# Designing a nanobody against a SocA-like Panacea domain protein

The target was an antitoxin SocA-like Panacea domain-containing protein from Candidatus Avisuccinivibrio stercorigallinarum.

Target sequence: MKAQDLAYAIIDYAQRQRRPVNNISLQHLLFCCALSNYAAREGRLIEDEAFEAWSHGPVIRNIYVEFAHCGARDISKRFDKVQLMPANITKTLNYWLQRGPWDLIDRTCIRNGAWDRSRDPYVRTIIPESYIQEDAQTYGI

Starting nanobody, numbered sequentially along the chain: QVQLVESGGGLVQVGGSLRLSCVVSGSDFSSYAAGWYRQAPGKRREMVADILTDDETFYAGSVKGRFTISRDNAKKTSYLQMNNVKPEDTGVYYCRLSNYKSYWGQGTQVTVSS

All structures and binding effects described here were computed, not measured.

Step 1. The nanobody received asparagine in place of Asp54 in CDR2 and threonine in place of Ser98 in CDR3. Asp54 had grazed the target's Asn94, and Ser98 the target's Gln98 and Arg99. The pair was predicted to be highly advantageous and was kept. Thr98 packed against target Arg99, while Asn54 stayed peripheral. The binder's Asn99 gained a hydrogen bond to target Arg19, and its Tyr100 met Arg99 and formed a backbone hydrogen bond with Gln98, although binder Asp50 lost its bond to target Tyr95. CDR3 seemed better seated, but this step could not separate the two substitutions.

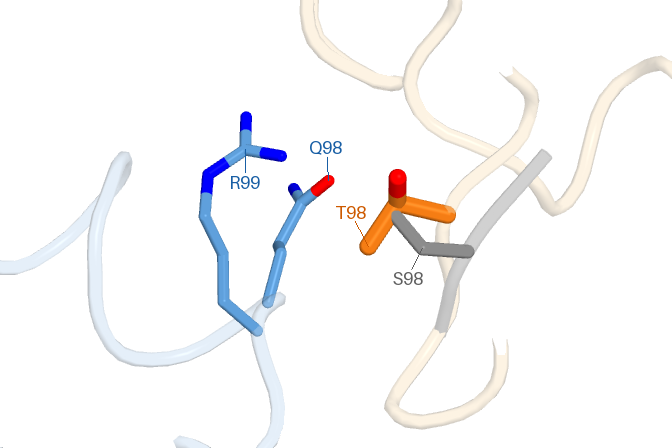
Threonine (orange) in place of Ser98 (gray), with the target's Gln98 and Arg99 in blue. The close-ups each come from a single predicted structure, whose polar contacts are dashed; the text goes by what most predictions agree on, which may be fewer bonds.

Step 2. Phenylalanine was tried in place of CDR2's Thr53, which lay at the fringe of target Gln98. The variant ranked worse than the best design so far. The ring packed against Gln98, and the binder's Ser31 and Ala33 reached that residue too, so the added contacts did not explain the decline.

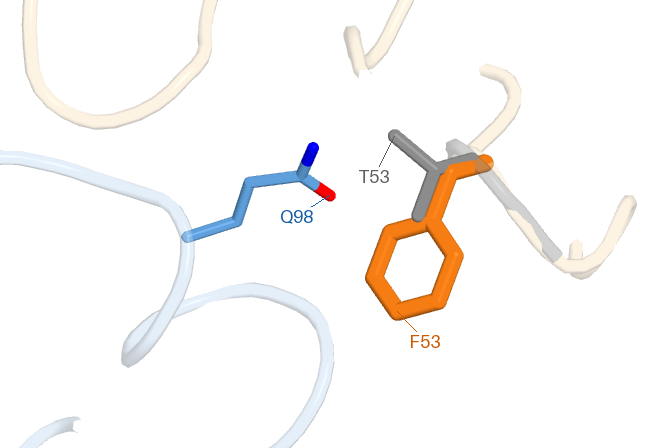
Phenylalanine in place of Thr53, beside target Gln98.

Step 3. The binder's Asn54, just brushing target Asn94, returned to aspartate, and asparagine went in place of Thr98, which rested on target Arg99. This was predicted to be severely damaging. No reliable binding pose emerged, leaving the responsible substitution uncertain.

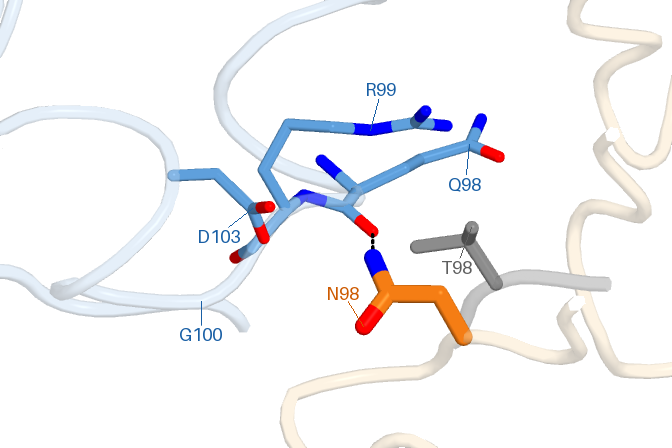
Asparagine in place of Thr98, with target Gln98, Arg99, Gly100 and Asp103.

Step 4. Arginine in place of Leu52 was combined with valine in place of Thr98. The leucine had lain against target Asn94 and Tyr95, and the threonine against Arg99. The result was computed to be very unfavorable, again without a trustworthy pose. A positive charge near the target's Lys91 and Arg99 may have been costly, as may the loss of threonine's hydroxyl.

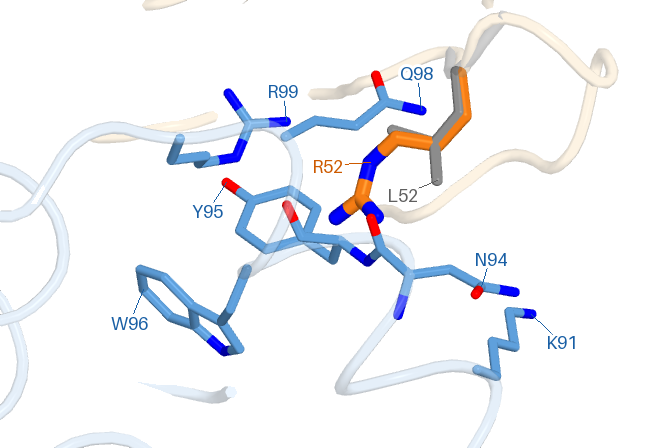
Arginine in place of Leu52, overlaid on the earlier design's pose, with target Lys91, Asn94, Tyr95, Trp96, Gln98 and Arg99.

Step 5. The binder took glutamate in place of Asp50 and leucine in place of Tyr100. Asp50 had touched target Tyr95 and formed a salt bridge with Arg99, while Tyr100 had bonded to the backbone of Gln98 and lain over Arg99 and Gly100. The combination was inferior by the score. Glu50 preserved the aspartate's contacts, but Leu100 traded the tyrosine's for packing against target Arg19, which possibly loosened CDR3.

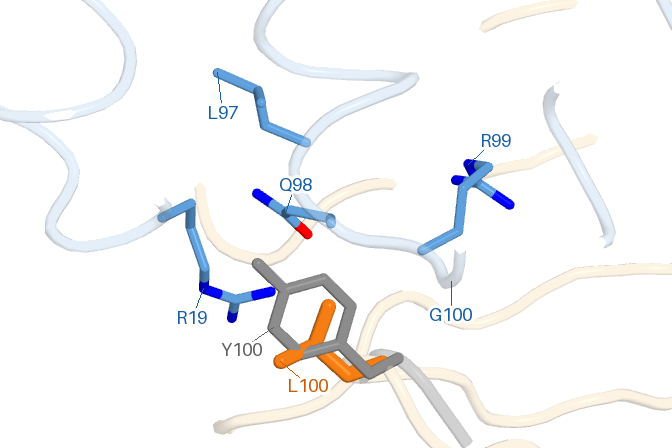
Leucine in place of Tyr100, with target Arg19, Leu97, Gln98, Arg99 and Gly100.

Step 6. Glutamate in place of Asp50, the binder's partner for target Tyr95 and Arg99, was then tested alone. It was predicted to be deleterious, although it kept the salt bridge and added packing against Arg99. With the charge unchanged, the extra methylene probably made a poorer fit. This also meant that the previous loss could not be pinned on Leu100.

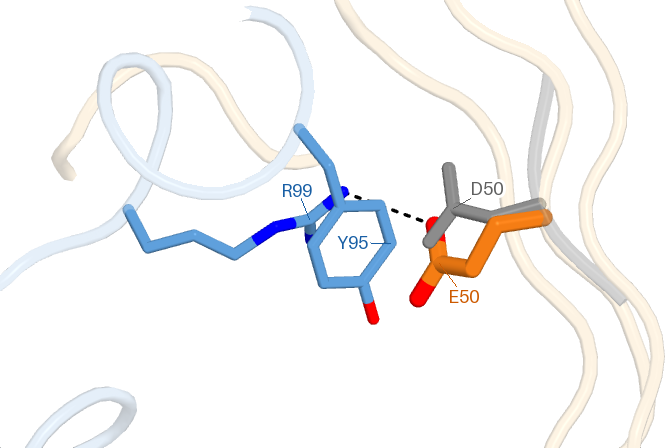
Glutamate in place of Asp50, with target Tyr95 and Arg99.

Step 7. Tyrosine went in place of CDR2's Phe58, whose ring sat against target Lys91, Tyr95 and Ile141. The design ranked worse. Tyr58 retained those contacts and hydrogen-bonded to the Lys91 backbone, but the binder's Tyr100 stopped packing on target Arg99. Accommodating the hydroxyl may have shifted the nanobody at CDR3's expense.

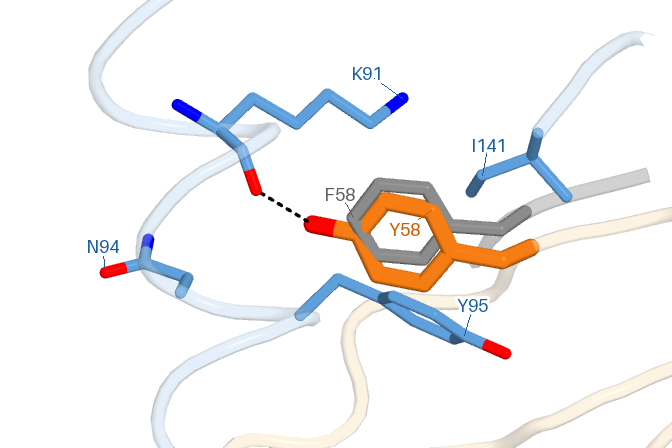
Tyrosine in place of Phe58, with target Lys91, Asn94, Tyr95 and Ile141.

Step 8. Arginine was put in place of the binder's Thr98, which leaned on target Arg99. The substitution was computed to be strongly unfavorable, and the complex could not be modelled with confidence. Repulsion from Arg99 was a plausible cause.

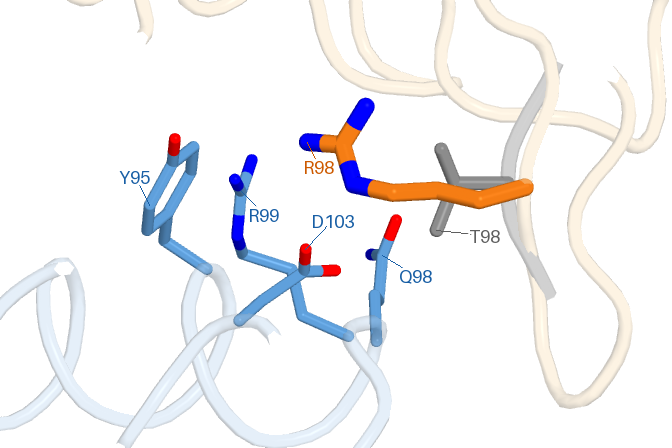
Arginine in place of Thr98, with target Tyr95, Gln98, Arg99 and Asp103.

Step 9. Isoleucine in place of Asp28 in CDR1 came with aspartate in place of Glu56 in CDR2. Asp28 had no lasting target contact, and Glu56 was by now hydrogen-bonded to target Asn94. The pair was predicted to be beneficial and became the best design so far. Ile28 stayed off the interface, while Asp56 packed against target Lys91. In the framework, Met47 gained contact with target Tyr95, and Gly61 formed a backbone hydrogen bond with target Tyr139. The shorter acid may have let the framework settle closer, though neither substitution was tested alone.

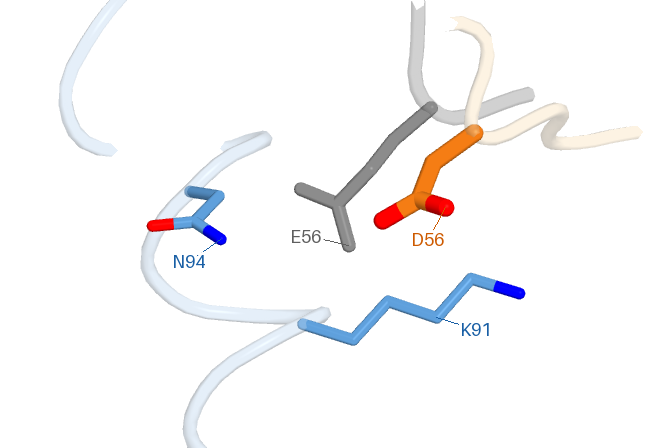
Aspartate in place of Glu56, with target Lys91 and Asn94.

Step 10. Serine was restored in place of the binder's Thr98, which still lay against target Arg99. The variant was far inferior by the score. Ser98 bonded to the backbone of target Gln98 but gave up the packing on Arg99. Only a methyl group distinguishes these residues, suggesting that it mattered here and had contributed to the gain in step 1.

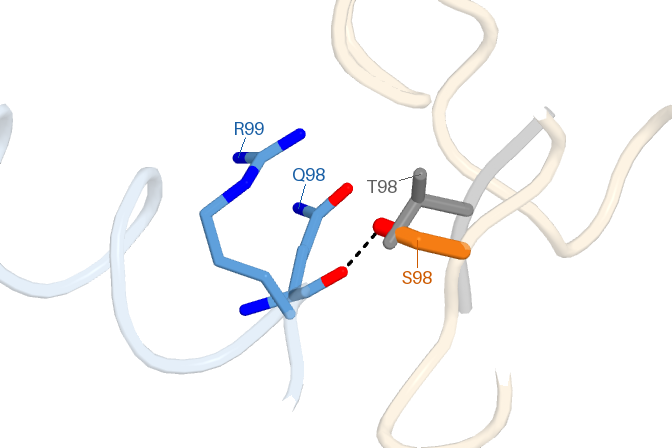
Serine in place of Thr98, with target Gln98 and Arg99.

Step 11. Serine in place of Thr98 was next paired with glutamate in place of Asp56, altering the residues that touched target Arg99 and Lys91, respectively. This ranked much worse. Ser98 hydrogen-bonded to Arg99, Glu56 returned to Asn94, and the binder's Leu52 and Thr53 engaged Gln98. However, the backbone bonds from binder Gly61 and Tyr100 disappeared. Since serine alone had caused a large drop, glutamate's share remained unclear.

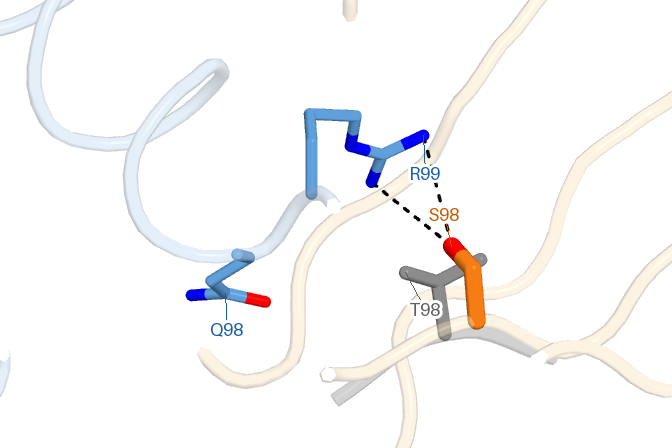
Serine in place of Thr98 in the double variant, with target Gln98 and Arg99.

Step 12. CDR3 received glutamate in place of Arg96 and histidine in place of Thr98. Arg96 had formed a salt bridge with target Asp103 while sitting near the like-charged Arg99, the residue Thr98 touched. The pair was predicted to be damaging. Glu96 paired with Arg99, and His98 both packed against it and hydrogen-bonded to it. Those gains apparently did not offset losing the Asp103 bridge and binder Met47's contact with target Tyr95.

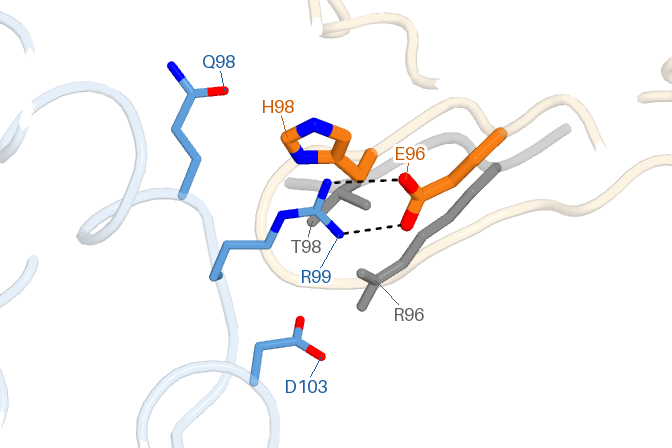
Glutamate in place of Arg96 and histidine in place of Thr98, with target Gln98, Arg99 and Asp103.

Step 13. CDR2 took isoleucine in place of Phe58 and valine in place of Tyr59. Phe58 had covered target Lys91, Tyr95 and Ile141, whereas Tyr59 only skimmed Gly140 and Ile141. The result was computed to be unfavorable. Ile58 reached the same partners, Val59 grazed only Gly140, and binder Met47 came away from Tyr95. The smaller side chains perhaps filled this patch less well.

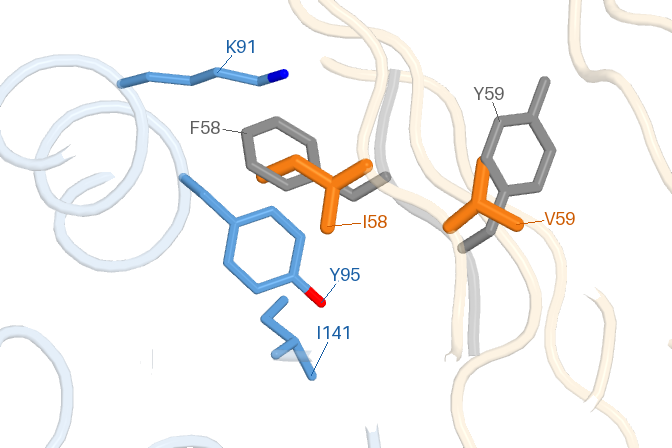
Isoleucine in place of Phe58 and valine in place of Tyr59, with target Lys91, Tyr95 and Ile141.

Step 14. Glycine was introduced in place of Asp55, a CDR2 residue without a persistent target contact. It was predicted to be advantageous and was carried forward. Gly55 also stayed clear of the target, so contacts offered no explanation. Glycine may have eased the turn in the loop.

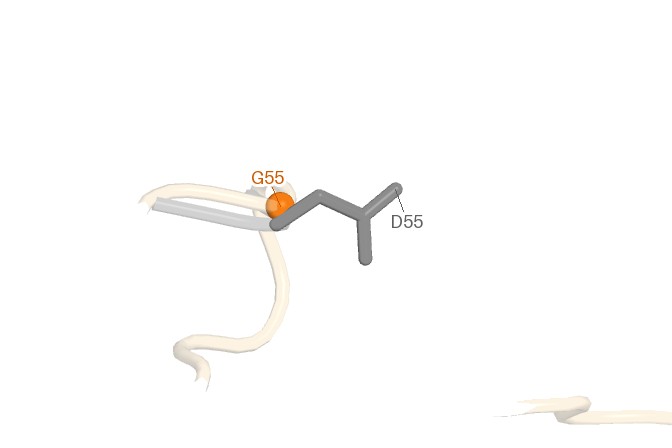
Glycine in place of Asp55, with no target residue close enough to draw.

Step 15. Glutamine went in place of the binder's Asn99, which hydrogen-bonded to target Arg19. The substitution was predicted to be highly deleterious. Gln99 merely brushed Arg19 and Gln98. Binder Asp50 gained a bond to target Tyr95 and Tyr100 touched target Pro101, but Met47 lost its packing on Tyr95. The longer amide was probably misplaced for reaching Arg19.

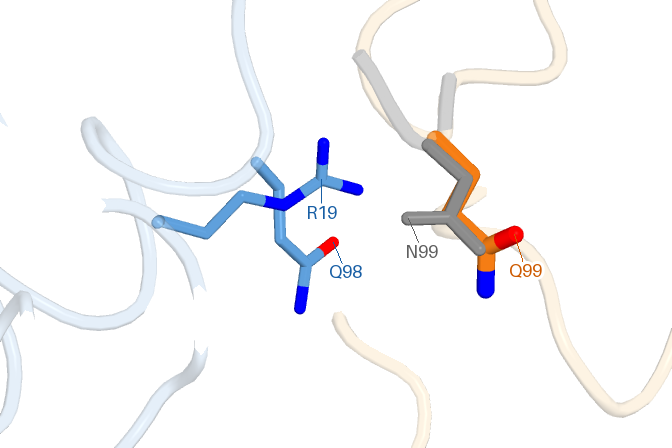
Glutamine in place of Asn99, with target Arg19 and Gln98.

The best design overall came from step 14 and carried Ile28, Asn54, Gly55, Asp56 and Thr98. It ranked far better than the start, and its interface was predicted with confidence.

Final sequence: QVQLVESGGGLVQVGGSLRLSCVVSGSIFSSYAAGWYRQAPGKRREMVADILTNGDTFYAGSVKGRFTISRDNAKKTSYLQMNNVKPEDTGVYYCRLTNYKSYWGQGTQVTVSS

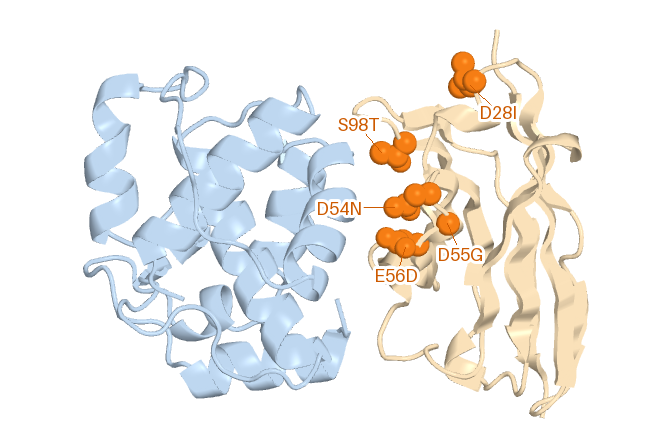
The final complex, with the target in pale blue, the binder in pale orange and side chains that differ from the start as orange spheres.

The predictions favored a binder that surrounded the target's Arg99 with a short acid at position 50, threonine at 98 and tyrosine at 100, and offered the short amide of Asn99 to target Arg19. The binder's hydrophobic Met47, Leu52 and Phe58 covered target Tyr95, with Asp56 against Lys91 and Gly61 bonded to the Tyr139 backbone. Its Arg96 and Arg44 paired with target Asp103 and Asp106, though Arg44 was never varied. Away from the target, glycine was preferred at 55.

The predictions argued against lengthening the binder's side chains at 50 or 99, placing phenylalanine at 53, adding a hydroxyl at 58, or putting serine or arginine at 98. Extra hydrogen bonds and packing did not ensure a better design, and the established CDR3 and framework contacts appeared more worth preserving.